Side chains at the interface of a minibinder and an AbiEi domain protein

The surface covered by the binder combined a long, proline-rich loop with neighboring helices and a short stretch of strand, and it mixed hydrophobic side chains with charged ones. It belonged to an AbiEi antitoxin C-terminal domain-containing protein from Bifidobacterium. All structures and binding effects described here were computed, not measured.

Target sequence: MGRTRCCYRRLMIYATISSPQAARTALPSSTLPTAAASASRTPFRAPLNMPSHMPPAVLKARDLPGPMILHRLAFVGAVRKLDNASAYLTEDANTLYGRGAIVRSVAPYGTICCAVTAAWVWLGGEFPKTIDIVSTSHFRTLTYGRKIRVFNRNAPAEHLTSIGDLRITTPQRTACDIALLSEEEAGDIYANEMVCALMETYGFRPTDCLDILAANRFWQNSPRAKQFFRIIEHCF

Starting minibinder, 79 residues: MDPAVRLFFAAGRRVAELAEETNDADRIARVVYRELARDEGFSIEQARKFVRVRLGALIRARAREANPESDDDLARRYR

Predicted complex (target, then binder):
């Protein structure tokens, strides 16, 4: 809850309170090796050989032993439900590659993840209410109870990256997409908090987003998005 | 605790333990799902599904550790 507002000074205050000195003095007299032990474990920490088929990141109730198992796993926090019949592992959602795999399983094959859905991959948090993709096609079917929301703005290679098998917009382009949302598209999200979290986590600045917008002046809502980043710029 | 919930966590621990001894994901899966089917009353197919999901999460976590361009490296690239 400490991220309700974007402010460098508030984040710096939190960092000071969580001093490494306090963490160091709180450690009991642990003599366990850390970095050196990691080097000796490199052969055992090599990437696992991939299974014959990539396992899905989504558990389905029909594939579990008994009708209540998914609900009981959700109750103890082992999974987070996508709908009444499906869930993902909580621990998988704690990592970038896990969140990427979850969206890869939920989104249509071969699509580019963007906007609010991409922000969830980059930041975590509550799973998005829509599945946002870059496409020129329309998608009318729901996926896991969620509308597939299509954005047809061009996404050149410098706006894209991959997280595992997921094609996704970069953090800077993701922030631009969020700033470009209409009021209806934004719904209940707090765009300034989401954009500020992206900047803090991935270390880019409002000027990086302004440069993207300047190169794409024909995008709908571009003037409002530019004003959005100019206002946020005063906070950084 | 519900036996299936206990089994879910036990499967995760067993996958992680075997991953310290081998990098052969298919072998890890076979060992663990047979243990689940033998000891906990899962069908072979239910046990395979359980184990594959747990193993998938471990594979994704291990890919970050083994790849210098992991979550942290990717984050630094965009700073």
């Amino acid at each position: 809850m400490g991220r309700t507002r974007c402010c460098y000074r508030r984040l710096m205050i939190y960092a000071t309170i969580s001093s490494p000195q306090a963490a160091r003095t709180a450690l009991p007299s642990s003599t366990l090796p850390t970095a050196a032990a990691s080097a000796s474990r490199t052969p055992f920490r090599a990437p696992l050989n991939m299974p014959s088929h990539m396992p899905p990141a989504v558990l389905k109730a029909r594939d579990l032993p008994g009708p209540m198992i998914l609900h009981r796993l959700a109750f103890v926090g082992a999974v987070r439900k996508l709908d009444n019949a499906s869930a993902y592992l909580t621990e998988d959602a704690n990592t970038l590659y896990g969140r990427g795999a979850i969206v890869r399983s939920v989104a249509p094959y071969g699509t580019i993840c963007c906007a609010v859905t991409a922000a969830w991959v980059w930041l975590g948090g509550e799973f998005p209410k829509t599945i946002d993709i870059v496409s020129t096609s329309h998608f009318r079917t729901l996926t896991y109870g969620r509308k597939i929301r299509v954005f047809n703005r061009n996404a050149p290679a410098e706006h894209l990256t991959s997280i595992g098998d997921l094609r996704i917009t970069t953090p800077q382009r993701t922030a631009c997409d969020i700033a470009l949302l209409s009021e209806e598209e934004a719904g209940d999200i707090y765009a300034n908090e989401m954009v500020c979290a992206l900047m803090e986590t991935y270390g880019f600045r409002p000027t990086d987003c302004l440069d993207i917008l300047a190169a794409n002046r024909f995008w709908q809502n571009s003037p409002r998005a530019k004003q959005f980043f100019r206002i946020i710029e005063h906070c950084f | 605790m519900d036996p299936a919930v206990r089994l879910f966590f036990a499967a995760g621990r067993r996958v992680a333990e075997l991953a310290e001894e081998t990098n052969d994901a298919d072998r890890i899966a076979r060992v663990v799902y047979r243990e689940l089917a033998r000891d906990e009353g899962f069908s072979i197919e239910q046990a395979r599904k359980f184990v594959r999901v747990r193993l998938g999460a471990l594979i994704r976590a291990r890919a970050r550790e083994a790849n210098p361009e992991s979550d942290d490296d990717l984050a630094r690239r965009y700073r």

Each variant was made by mutating the working design, meaning the best binder so far.

The first variant had arginine in place of Asp2, which formed a salt bridge with target Arg72, and methionine in place of Val53, which touched target Leu59 and Leu89. Once both were in the sequence, predicted affinity was about unchanged. Met53 kept both leucine contacts, while Arg2 faced a like charge. The salt bridge may have mattered little, and neither mutation was kept.

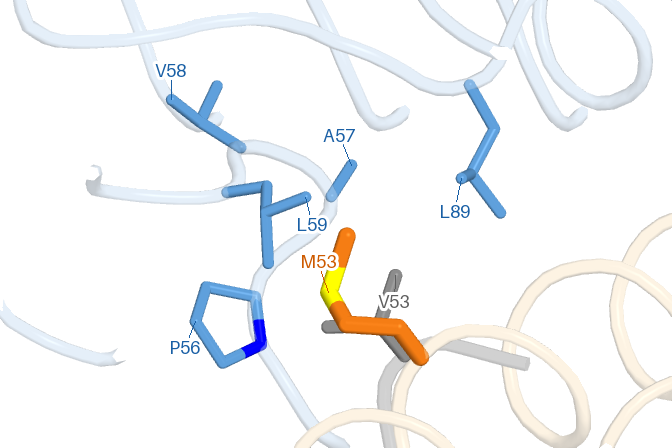
Methionine in place of Val53 near target Leu59 and Leu89, with the old side chain gray, the new one orange and target residues blue. In every panel, a dashed line is a polar contact in that particular model; some don't hold up in repeat predictions, and the text doesn't count them.

Arginine went in place of Leu74, a fourth-helix residue without a stable target contact. With this mutation, modelled binding was comparable. Arg74 hydrogen-bonded to target Tyr97 and touched Trp122 and Ile163, apparently to little benefit, and leucine stayed.

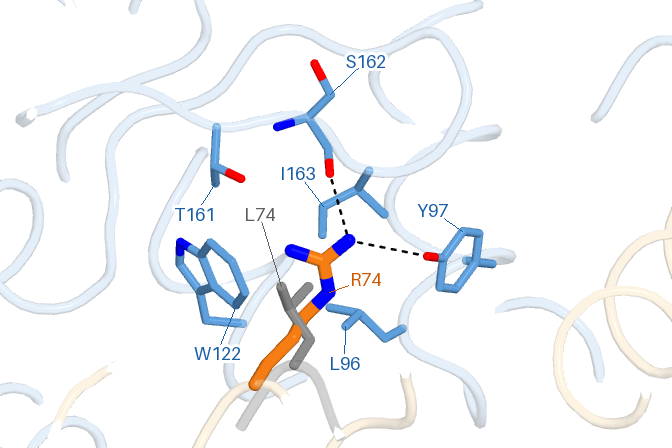
Arginine in place of Leu74, near target Tyr97, Trp122 and Ile163.

Next came tryptophan in place of Asp2, the partner of target Arg72, and leucine in place of Arg79, which rested on target Tyr202 and Gly203. The computed effect on binding was negligible. Trp2 lay against target Arg72 and Phe75 without a salt bridge, and Leu79 retained only Gly203. Gains and losses may have cancelled, and the pair was dropped.

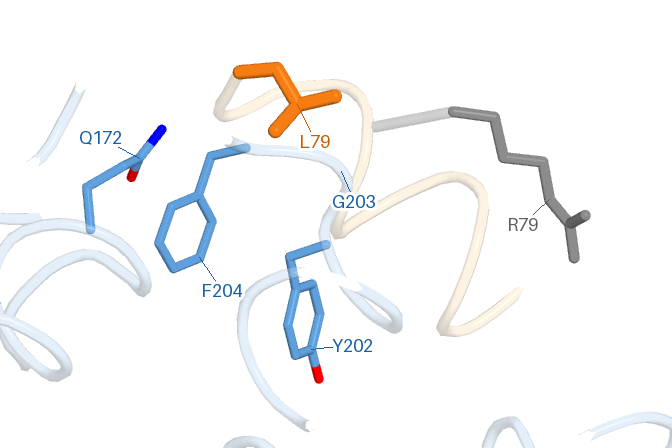
Leucine in place of Arg79, near target Tyr202 and Gly203.

Another variant carried histidine in place of Arg54, salt-bridged to target Glu91, and phenylalanine in place of Asp71, which touched target Leu96 and Tyr97. It was expected to bind far less avidly than the working design and was discarded. The binder could not be placed reliably on the target, so the loss of the salt bridge was only a possible cause.

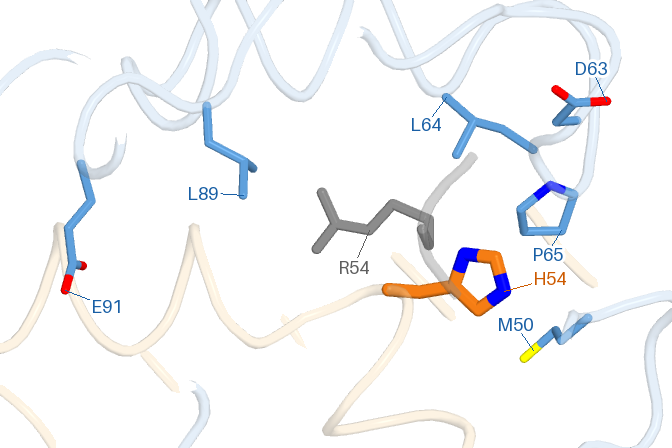
Histidine in place of Arg54, near target Leu89 and Glu91.

Two loop positions then changed: histidine in place of Asn67, which had no lasting contact, and asparagine in place of Arg79, which lay on target Tyr202 and Gly203. The predicted outcome was an improvement, and this became the working design. Neither new residue held the target, and binder Ala57 and Tyr78 lost contacts, so the interface did not explain the gain.

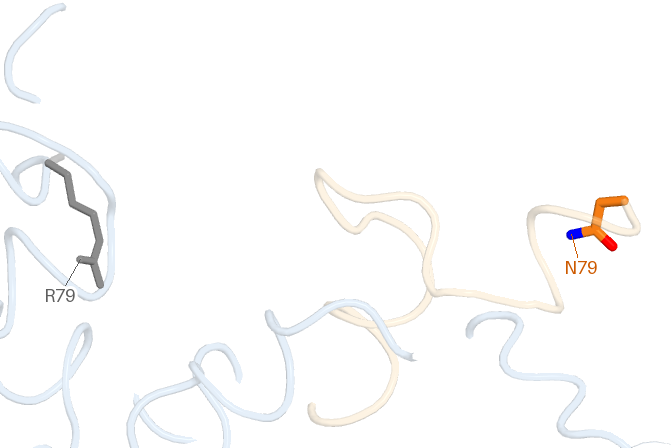
Asparagine in place of Arg79, with no target residue close enough to draw.

Threonine in place of Asn23 accompanied isoleucine in place of Val53. Asn23 had touched target Leu48 and shared a backbone hydrogen bond with Asn49, while Val53 met target Leu59 and Leu89. Once both mutations were present, predicted affinity was higher, and both were carried forward. Those contacts persisted as the binder shifted, and its Asp26 gained hydrogen bonds to target Ser52. The new side chains may have seated it better, though neither could be credited alone.

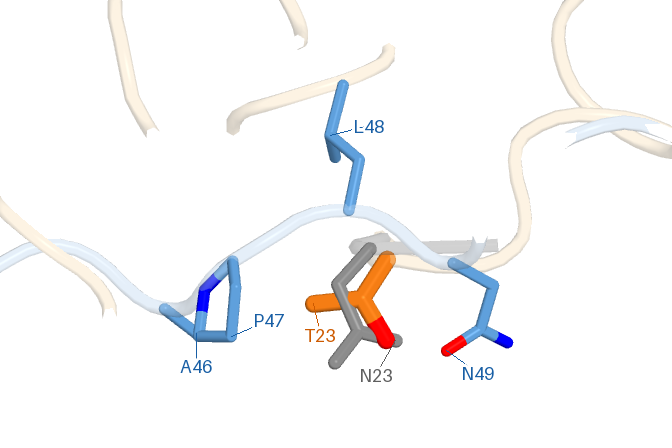
Threonine in place of Asn23, near target Leu48 and Asn49.

Phenylalanine went in place of Ile59, a third-helix residue lying against target Leu48, Pro51 and Met54. With this single mutation, binding was predicted to be better, and it joined the working design. The ring kept those partners and added target Asn49 and Met50. Its broad face probably covered this largely hydrophobic loop more fully.

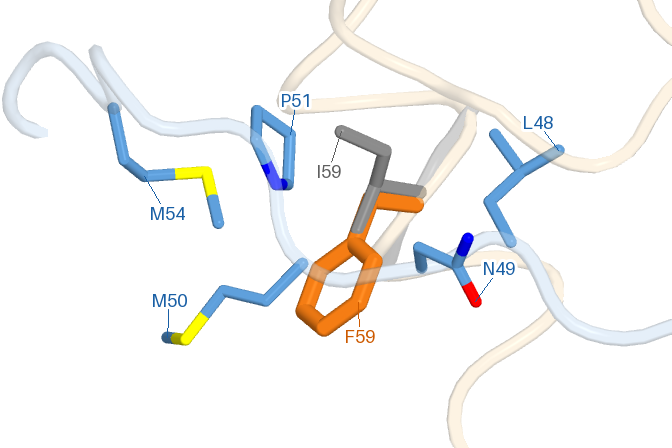
Phenylalanine in place of Ile59, near target Leu48, Met50, Pro51 and Met54.

Histidine was tried in place of Asn79, which had no regular partner on the target. The computed effect on binding was essentially null, and asparagine stayed. His79 also found no partner, which probably explained the indifference.

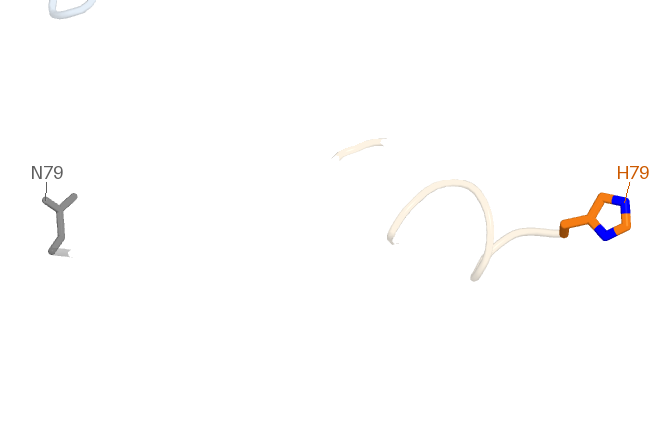
Histidine in place of Asn79, with no target residue in range.

Alanine in place of Gly56, which grazed target Met54, was paired with tyrosine in place of the unengaged Asn79. This binder was expected to bind about as avidly as the working design and was set aside. Tyr79 stayed free, and Ala56 settled against target Met54 and Pro55, suggesting room for a methyl group but little reward.

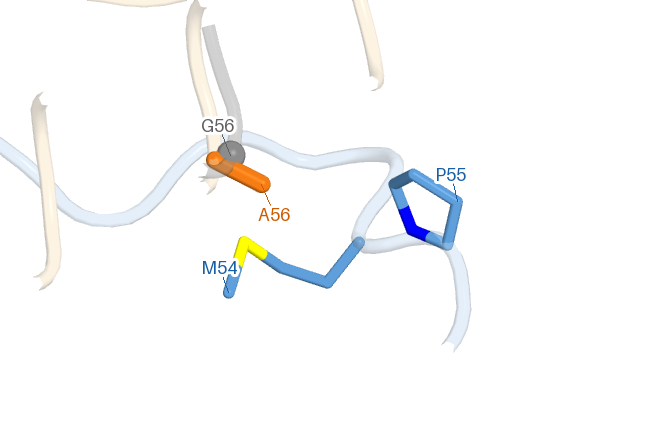
Alanine in place of Gly56, near target Met54 and Pro55.

The binder next received methionine in place of Arg60 and aspartate in place of the free Asn79. Arg60 had formed a salt bridge with target Asp92 and lain along Tyr97, Gly98 and Ala101. The predicted outcome was a decline, and the pair was rejected. Met60 touched only target Met54, and Asp79 scarcely reached the target. Losing arginine's combination of charge and packing was the likelier cause, though it was not isolated.

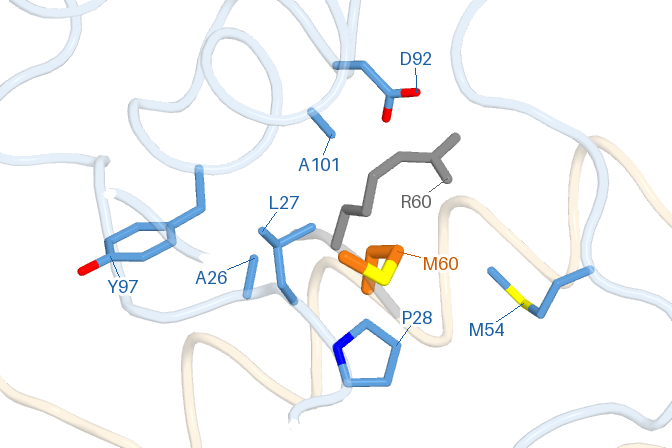
Methionine in place of Arg60, with target Met54, Asp92 and Tyr97.

Tyrosine went in place of Asp2, still paired with target Arg72, and serine in place of Asp71, by now without a stable contact. Once these were in, predicted affinity was much the same, and neither was retained. Neither new residue engaged the target, again suggesting that the bridge to target Arg72 was dispensable.

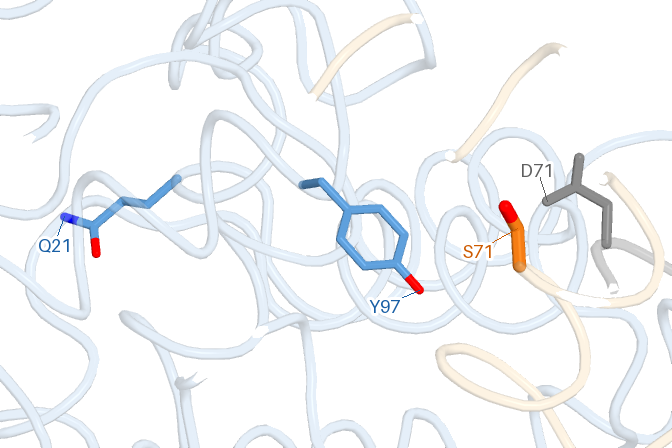
Serine in place of Asp71, with target Gln21 and Tyr97.

Leucine in place of Phe8, which met target Leu73, Ala78 and Leu89 from the first helix, came with serine in place of the unengaged Ala75. With both mutations, modelled binding was comparable, and the working design stood. Ser75 stayed free, while Leu8 lost target Ala78 but kept both leucines. A smaller hydrophobic side chain apparently sufficed.

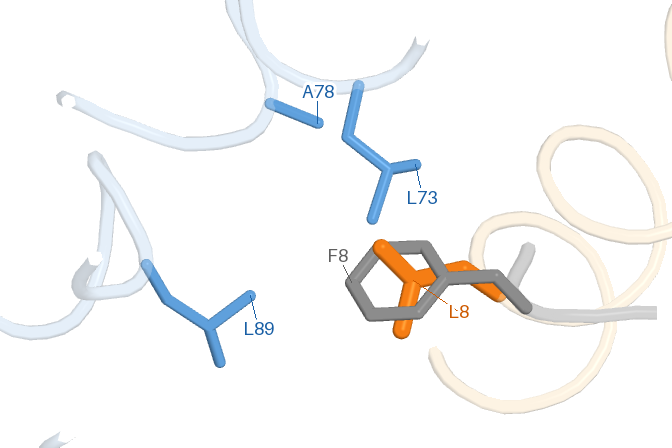
Leucine in place of Phe8, near target Leu73, Ala78 and Leu89.

Glutamine was then put in place of Ala75, which lacked a target partner. The computed effect on binding was neutral, and alanine stayed. Gln75 made no lasting contact either, so this position seemed to lie outside the interface.

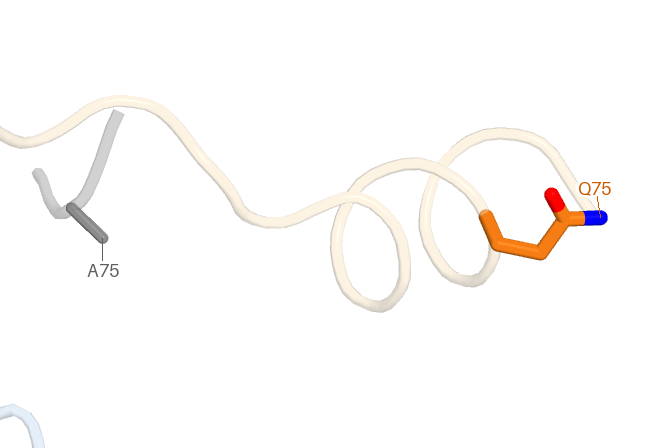
Glutamine in place of Ala75, with no target residue near enough to show.

One variant combined arginine in place of Phe8, on target Leu73, Ala78 and Leu89, with methionine in place of Ile53, on target Pro55, Leu59 and Leu89. It was expected to bind far less avidly than the working design and was discarded. Arg8 kept only target Ala78, and Met53 exchanged target Pro55 for Val58. Since an earlier variant had tolerated Met53, a charge on the hydrophobic patch was the stronger suspect, although losing isoleucine may have contributed.

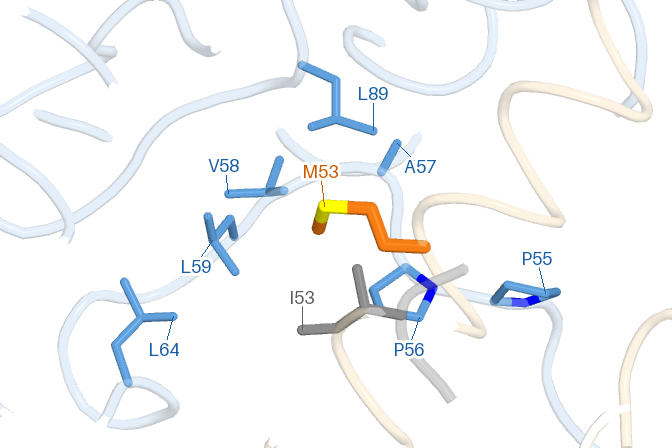
Methionine in place of Ile53, near target Pro55, Val58, Leu59 and Leu89.

Valine was introduced in place of both Arg54, the partner of target Glu91, and Phe59, which covered target Leu48 through Pro51 and Met54. The predicted outcome was a decline, and neither was kept. Val54 lost the salt bridge and only brushed target Leu89, while Val59 lost target Asn49. Either the missing charge or the reduced coverage could have been responsible.

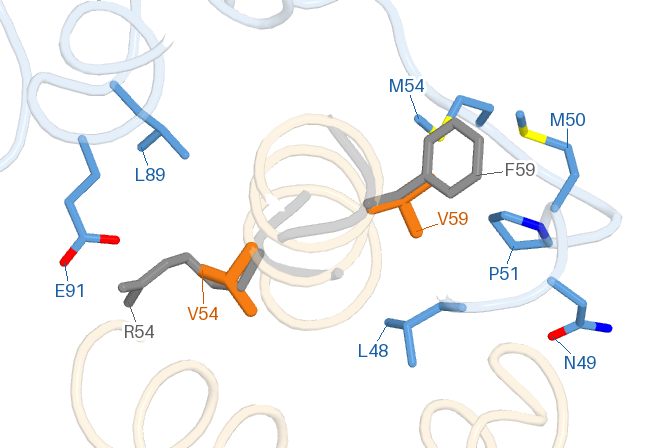
Valine in place of both Phe59 and Arg54, with target Leu48, Pro51, Leu89 and Glu91.

Asparagine went in place of Asp26, hydrogen-bonded to the side chain and backbone of target Ser52, and valine in place of Arg62, which lay against target Arg45 and bonded to the backbone of Ala46. Once both were present, predicted affinity was far lower, and they were rejected. Asn26 merely grazed target Asn49, and Val62 touched target Phe44. The lost hydrogen bonds had probably anchored the target loop, but the two positions' shares could not be separated.

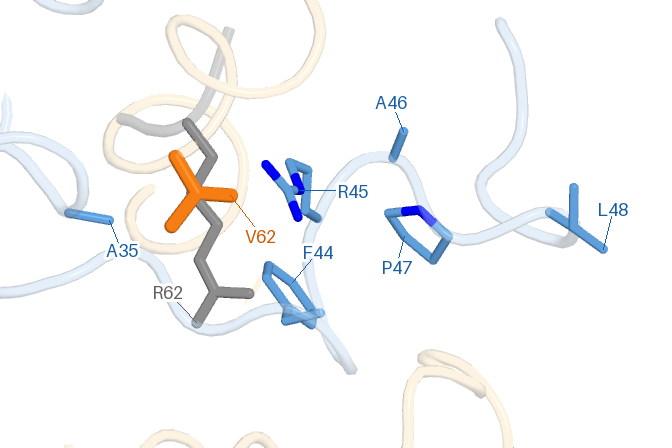
Valine in place of Arg62, near target Phe44, Arg45 and Ala46.

Tyrosine in place of Glu20, salt-bridged to target Arg45, accompanied leucine in place of Arg77, which had no stable contact. With these mutations, binding was predicted to be comparable, and neither was adopted. Tyr20 lay against target Arg45 and Leu77 reached target Pro47, so packing may have offset the lost charge pair.

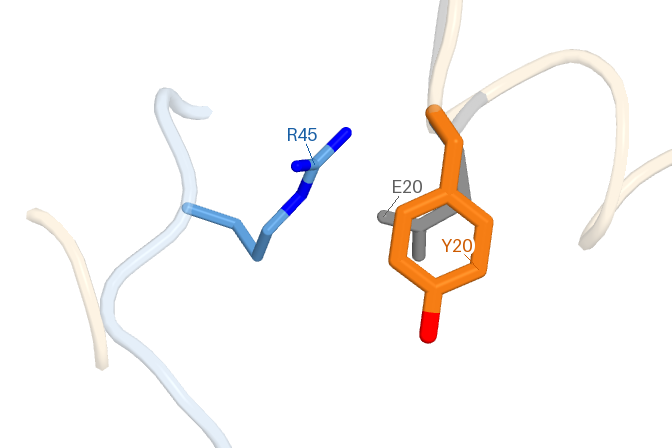
Tyrosine in place of Glu20, beside target Arg45.

Valine was also tried alone in place of Arg54, which paired with target Glu91. This binder was expected to bind far less avidly than the working design, and arginine stayed. Val54 hardly reached target Leu89, and the shifted binder lost contacts at its own Thr23, Ala25 and Asp26. The salt bridge therefore seemed to help position the whole binder. The contacts did not explain why the decline had been smaller with Val59 also present.

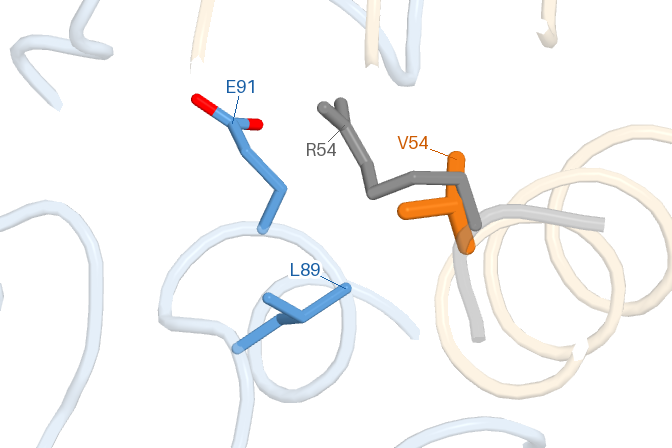
Valine in place of Arg54, near target Leu89 and Glu91.

The best design overall carried threonine in place of Asn23, isoleucine in place of Val53, phenylalanine in place of Ile59, histidine in place of Asn67 and asparagine in place of Arg79. It was predicted to bind far better than the starting design, with a confidently modelled interface.

Final sequence: MDPAVRLFFAAGRRVAELAEETTDADRIARVVYRELARDEGFSIEQARKFVRIRLGALFRARAREAHPESDDDLARRYN

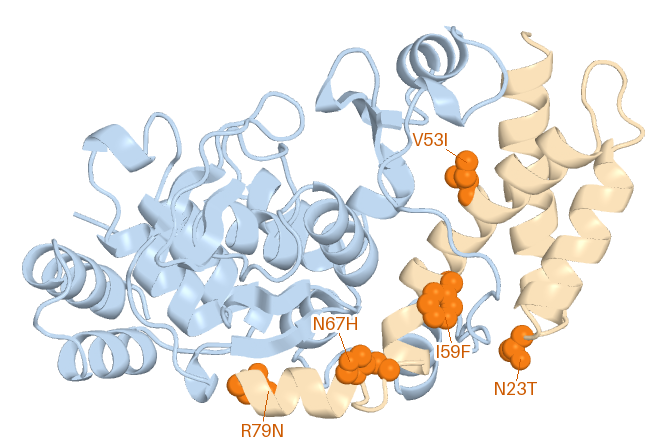
The whole final complex, with the target pale blue, the binder pale orange and side chains that differ from the start as orange spheres.

The predictions favored an interface built around the binder's third helix. Its clearest preferences, each tested alone, were an aromatic ring at position 59 against the target loop from Leu48 to Met54, and arginine at 54 opposite target Glu91. Paired mutations also supported binder Arg60 near target Asp92, binder Asp26 and Arg62 as hydrogen-bonding partners for the loop, and the branched Thr23 and Ile53. Binder position 8 appeared to need a hydrophobic side chain, either phenylalanine or leucine, against target Leu73 and Leu89.

Binder positions 2, 20, 74, 75 and 77 tolerated the changes tried, while His67 and Asn79 helped together for no visible reason. The predictions argued against placing charge on the leucine patch, removing the salt bridges to target Glu91 and Asp92, or giving up the hydrogen bonds to target Ser52 and Ala46.